# Side-chain swaps in a minibinder against DnaJ homolog subfamily A member 5

Our target is DnaJ homolog subfamily A member 5 from Gammaproteobacteria, possibly a single domain of it: MDYFEQLGVSRSSTTIDIKKAYRKLANKYHPDRNDSVEAKEKFQLIQQAYDVISDPKKRALYLKQNYTVITDPREVADSFWHSAFN

We start from this 94-residue minibinder: SSEMSFTDLLVLLLEVAAKELKDIADVYELIIQFQDVVAVVKEGDDKDVEKAAEELYKLVKNYPKLKRLFRELFQRMAKHNPRFGIAAKIFADN

Backbone model:
Amino acid sequence: MDYFEQLGVSRSSTTIDIKKAYRKLANKYHPDRNDSVEAKEKFQLIQQAYDVISDPKKRALYLKQNYTVITDPREVADSFWHSAFN
Amino acid sequence: SSEMSFTDLLVLLLEVAAKELKDIADVYELIIQFQDVVAVVKEGDDKDVEKAAEELYKLVKNYPKLKRLFRELFQRMAKHNPRFGIAAKIFADN
Repeated sequence: MDYFEQLGVSRSSTTIDIKKAYRKLANKYHPDRNDSVEAKEKFQLIQQAYDVISDPKKRALYLKQNYTVITDPREVADSFWHSAFN
Repeated sequence: SSEMSFTDLLVLLLEVAAKELKDIADVYELIIQFQDVVAVVKEGDDKDVEKAAEELYKLVKNYPKLKRLFRELFQRMAKHNPRFGIAAKIFADN
């Protein structure tokens, strides 16, 4: 699963939303709260994902390596309008 | 009637970015940083907006056309939410 899926966010999620998603998961799987092997593995996976996609430059490189480029600038522009004023 | 629409201005900005920022990763980073400015206008304080706008500015400071387009874009957005004026000021030529 890719890093966005590991944090339960979309490829279009903002840095703020990525940080919020990480905090929620990190609290859930923190070693002090969950002592299972599965929780420890999940905690390491979400930390690795966060390390890459929380930083705009690393996220941009990850997108280049793993995804096809967005091809419709009008869809991007409409998304910005909705995000800004809704 | 000689003014570009908001959507046309943003499409032009993205097309110019793709042409001038030869690496697609730089275009992705620009889009991400612009989205972050929009998000902090809605969820953060004025200092957060200034900081986010400064990060975006660093990507385009050596590209006069992109700087001018972002300034115009933020000025138009400020007509709907004045806090975008903070970002427009960052992109003023000096």

The site is mostly helical. Binder helix 1 lies against the target stretch from P73 to W81. Helix 2 runs past target P56 to K64, crosses F80 and reaches T14 to K20, while later helices meet target F85. All structures and binding outcomes here are computed, with nothing measured in a laboratory. Each variant makes its swaps in the best binder so far, the incumbent.

1. We begin with A25I/V38W. Binder A25 touches target L61 and K64, and V38 touches target A84. The model predicts impaired binding. Both larger side chains reach more of the target, but binder D23 loses its salt bridge and K42 its hydrogen bond. The bulk may unseat helix 2.

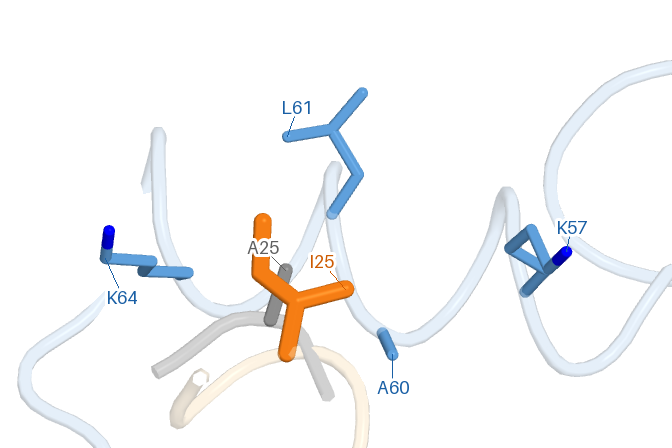
A25I near target K57, A60, L61 and K64, with the old side chain gray, the new one orange and target residues blue. Throughout, dashed lines are the polar contacts of just the one model drawn; the text counts only contacts that most of the models share.

2. Next is L10F/K42R. Binder L10 rests on target A77 and F80, and K42 hydrogen-bonds to the target's S83 backbone. Relative to the incumbent, the predicted interaction is neither stronger nor weaker. F10 adds target V76, while R42 only grazes the surface, so the effects may cancel.

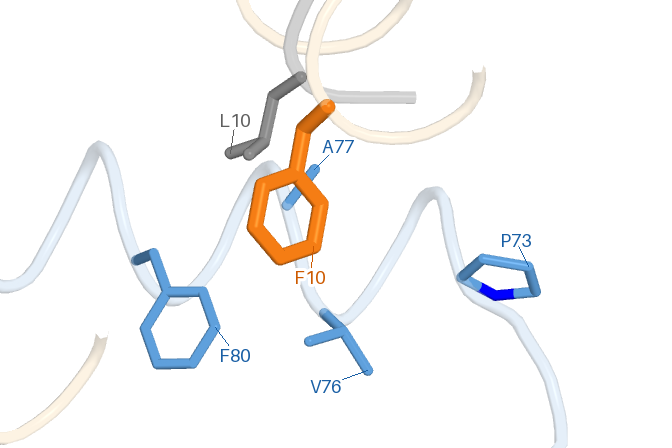
L10F beside target P73, V76, A77 and F80.

3. F6W/D23I/I32L alters three contacts: F6 on target W81, D23's salt bridge to target K64, and I32 on target P56, R59 and A60. Following these swaps, the binder is expected to bind far more weakly. It cannot be placed reliably, so contacts offer no explanation.

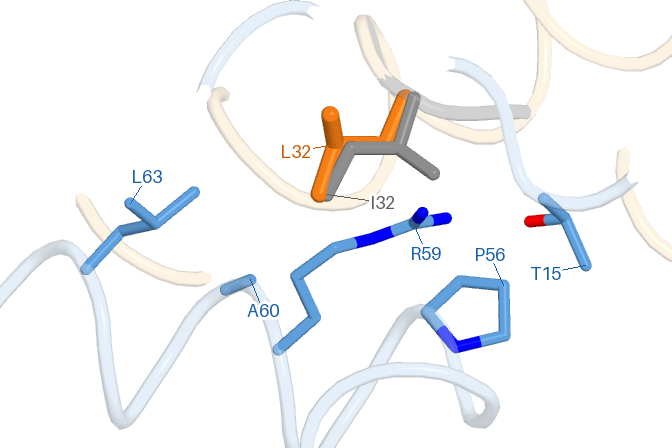
I32L with target P56, R59, A60 and L63.

4. In A25V/F34Y/A39K, the old residues meet target L61 and K64, F80, and T14, respectively. This is a predicted loss for binding. K39 gains a salt bridge to target D17, but binder D23 again loses its own. A branched residue at 25 may crowd that end of the helix.

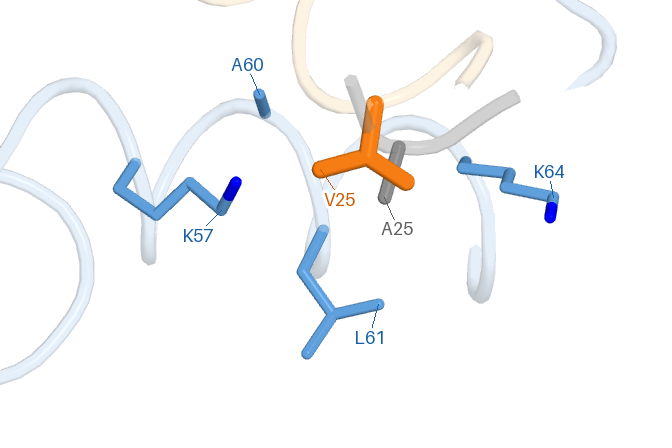
A25V among target K57, A60, L61 and K64.

5. Now take E29L/Q33L, a turn apart on helix 2. Both old residues touch target P56, and E29 also meets target K57. The model predicts improved binding, and this becomes the incumbent. The leucines keep the same partners, probably suiting the proline ring and lysine's hydrocarbon stem better than polar groups do.

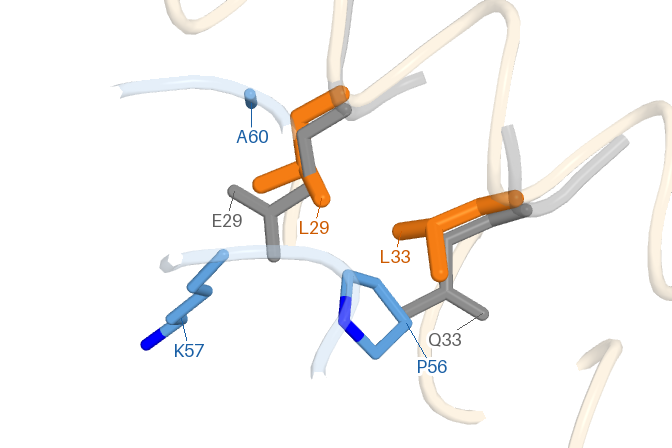
E29L/Q33L facing target P56, K57 and A60.

6. L14F/Q35E replaces a leucine on target P73 and V76 and a glutamine on target F80. Against the new incumbent, the computed interaction is weaker. F14 adds target F80, and E35 stays against it. A carboxylate beside that ring may be costly, or the phenylalanine may crowd it.

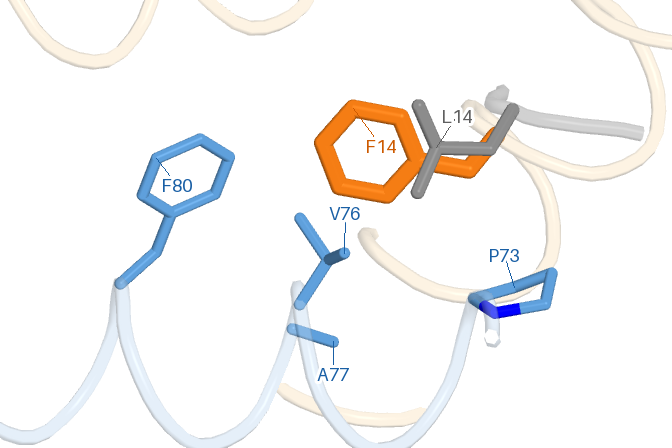
L14F near target P73, V76, A77 and F80.

7. Consider F6L/I31L/Q35H. F6 sits on target W81, while I31 skims target F80 and Q35 leans on it. After these swaps, modelled binding is about as strong as before. L31 reaches target V76, and H35 hydrogen-bonds to the target's S12 backbone. Looser contact at binder position 6 may offset those gains.

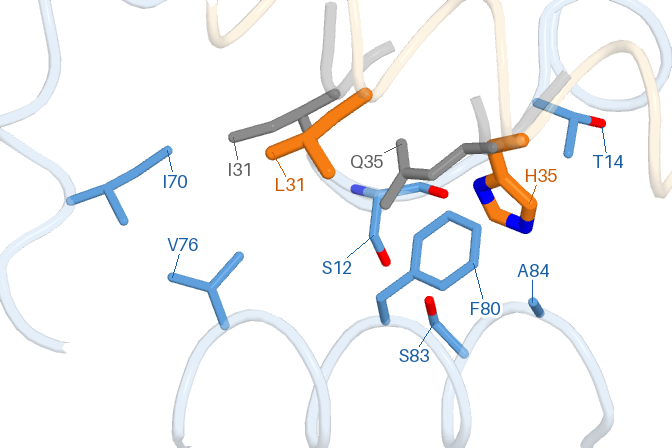
Q35H/I31L with target S12, T14, V76 and F80.

8. F6L/Q35H revisits the residues on target W81 and F80, leaving binder I31 alone. The pair is predicted to be binding-neutral. H35 hydrogen-bonds to target S12 and S83, but binder H80 and F84 lose aromatic contacts, a possible trade-off. Comparison with variant 7 suggests I31L adds little here.

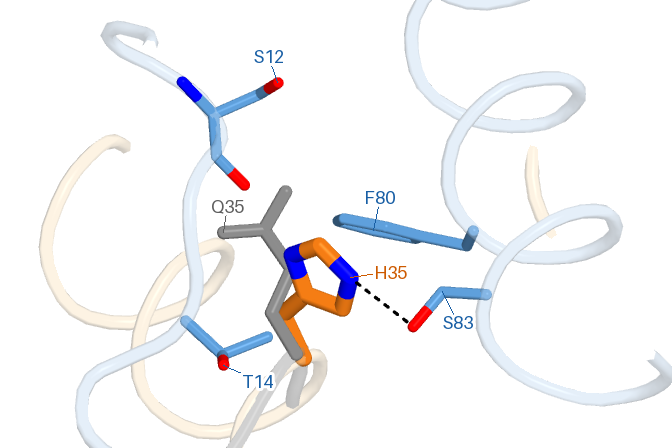
Q35H beside target S12, T14, F80 and S83.

9. In D36L/V40A/N81R, the old aspartate hydrogen-bonds to both backbone and side chain of target T15. V40 and N81 merely brush target I16 and F85. The model predicts severely impaired binding, with no reliable placement. Losing the aspartate's bonds is a plausible cause, though the swaps cannot be separated.

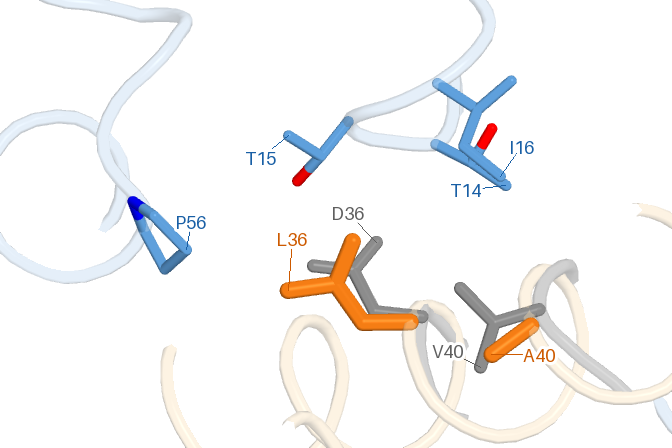
D36L/V40A laid onto the earlier design's pose, near target T14, T15, I16 and P56.

10. F6L/A25I changes the ring on target W81 and the alanine on target K64. Relative to the incumbent, the predicted interaction is weaker. I25 adds target A60 and L61, but D23's salt bridge to target K64 disappears. All three variants enlarging position 25 share that loss, suggesting limited room.

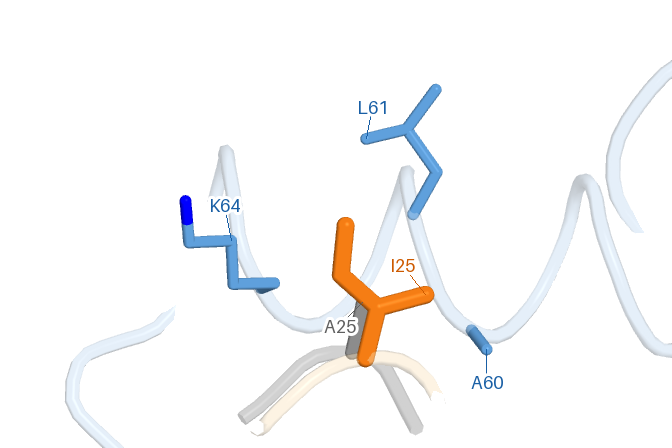
A25I against target A60, L61 and K64.

11. L10K/A39R puts positive charges where L10 meets target A77 and F80 and A39 meets target T14. Afterwards, the binder is expected to bind more weakly. R39 pairs with target D17 but approaches target K20, and the binder shifts, moving K10 to target W81 and F85. The original hydrophobic patch probably disfavors lysine.

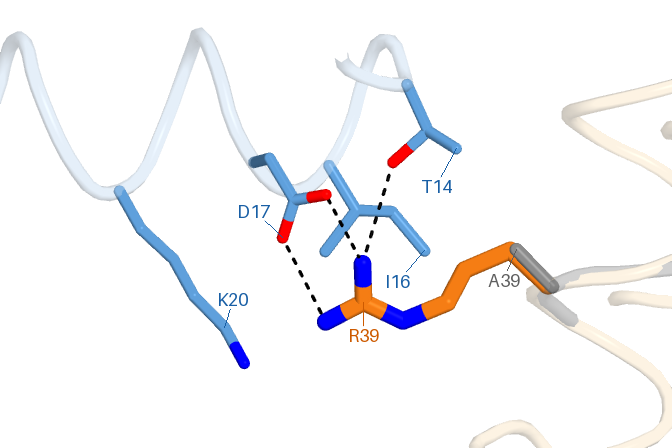
A39R near target T14, I16, D17 and K20, with the old binder laid onto the new pose.

12. L10M/I32V keeps both positions hydrophobic. L10 lies on target A77 and F80, and I32 on target P56, R59 and A60. This is a large predicted loss. M10 retains its partners, whereas V32 no longer reaches target A60, so the missing methyl group is the likelier cause.

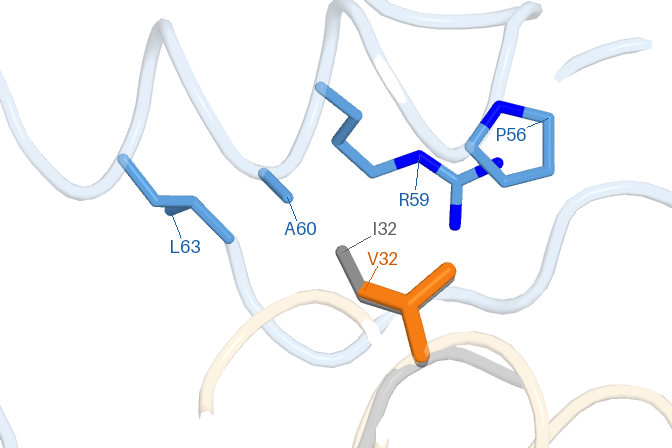
I32V beside target P56, R59, A60 and L63.

13. Now Y28I/I31L/Q35H. Y28 covers target A60, L63 and K64 and hydrogen-bonds to the target's V69 backbone, while I31 and Q35 sit by target F80. The model predicts improved binding, and we carry all three forward. I28 trades the hydrogen bond for packing on target V69, L31 reaches target V76, and H35 spreads over target T14, F80, S83 and A84. The smaller residue at 28 may let the helix settle, although it is not tested alone.

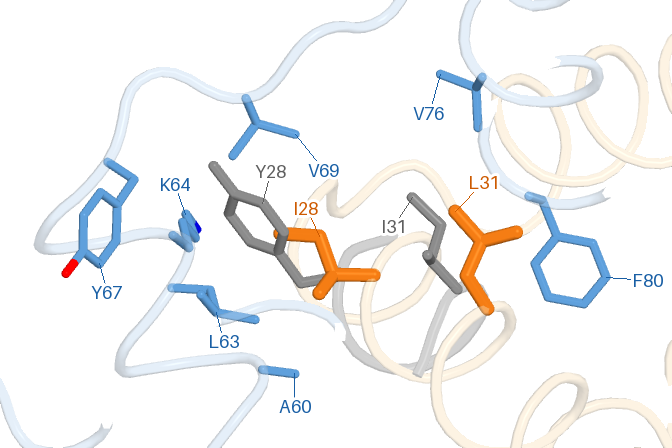
Y28I/I31L with target A60, L63, K64, V69, V76 and F80.

14. I28E/L29A replaces the isoleucine on target A60, L63, K64 and V69 and the leucine on target P56 and K57. Against the incumbent, the computed interaction is far weaker. E28 keeps only target A60, and A29 only target P56. Lost hydrophobic cover, plus a poorly placed charge, likely explains it.

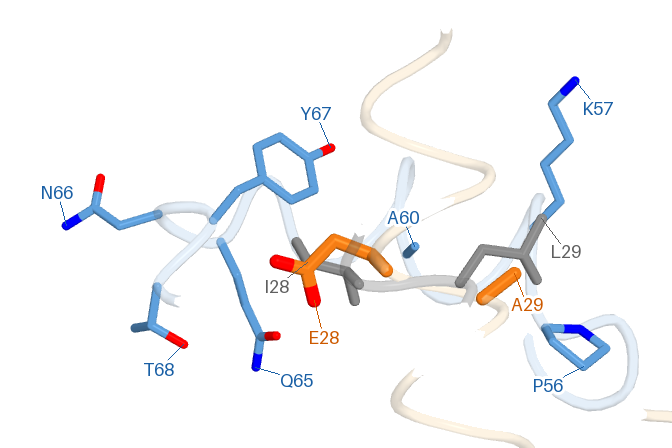
I28E/L29A near target P56, K57 and A60.

15. In F6L/D36N, the old residues pack against target W81 and hydrogen-bond to target T15. Following the swaps, predicted binding is far weaker. Both replacements barely reach those partners. Because F6L also appears in neutral variants, suspicion falls on D36N, whose amide accepts hydrogen bonds less well than a carboxylate.

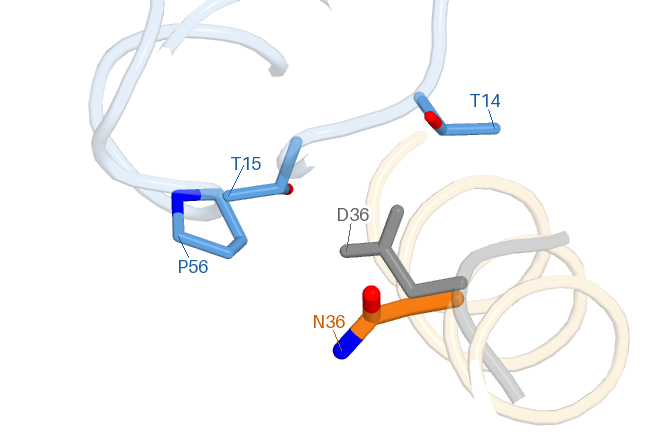
D36N beside target T14, T15 and P56.

16. F6L/M77L changes the ring on target W81 and a helix 4 methionine on target F85. This is a predicted gain for binding, and both swaps stay. The leucines touch those partners only lightly, while binder T7 and L10 engage target W81. Similar contacts arise in F6L variants that bring no gain, so they do not fully explain this one.

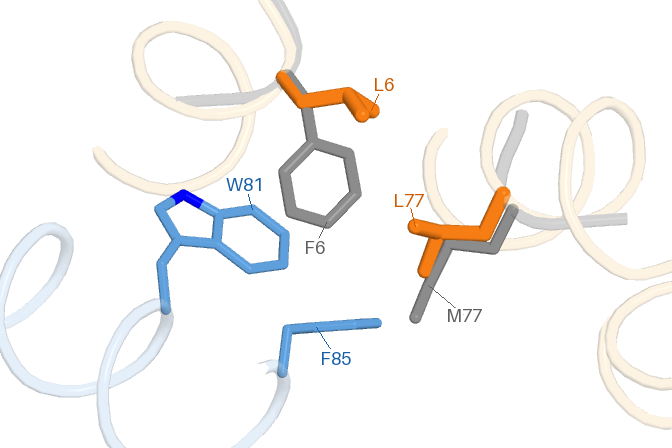
F6L/M77L with target W81 and F85.

Variant 16 is the overall best, carrying F6L/Y28I/E29L/I31L/Q33L/Q35H/M77L. Its interface is confidently modelled, and it is predicted to bind far better than the start.

Here is its sequence: SSEMSLTDLLVLLLEVAAKELKDIADVILLLILFHDVVAVVKEGDDKDVEKAAEELYKLVKNYPKLKRLFRELFQRLAKHNPRFGIAAKIFADN

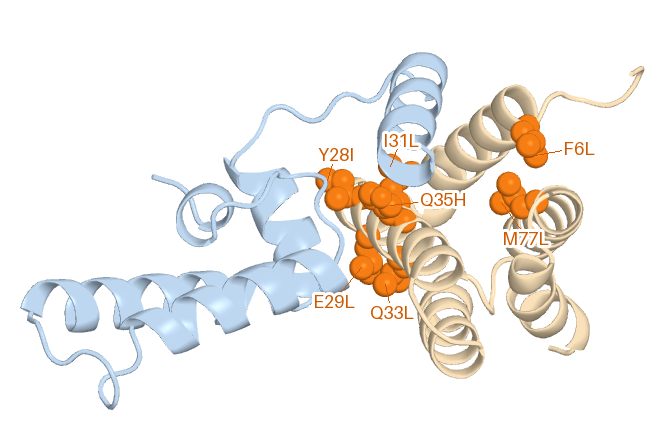
The final complex, with the target pale blue, the binder pale orange and side chains that differ from the start as orange spheres.

So what does this target want? The predictions favor an aliphatic face on binder helix 2, with I28, L29, I32 and L33 covering the target from P56 to V69. They favor a small residue at 25, which appears to preserve D23's salt bridge, and aspartate at 36 for target T15. Around target V76, F80 and W81, they favor binder leucines at 10 and 14. Binder L31 and H35, like L6 and L77, are supported only in combination.

The predictions argue against enlarging binder position 25, shortening 32, replacing D36, or putting charge at 10, 28 or 35, although each warning comes from combined swaps. New salt bridges to target D17 rescue neither variant that makes them. Here, closely fitted hydrophobic side chains and preserved polar anchors seem to matter more than added contacts.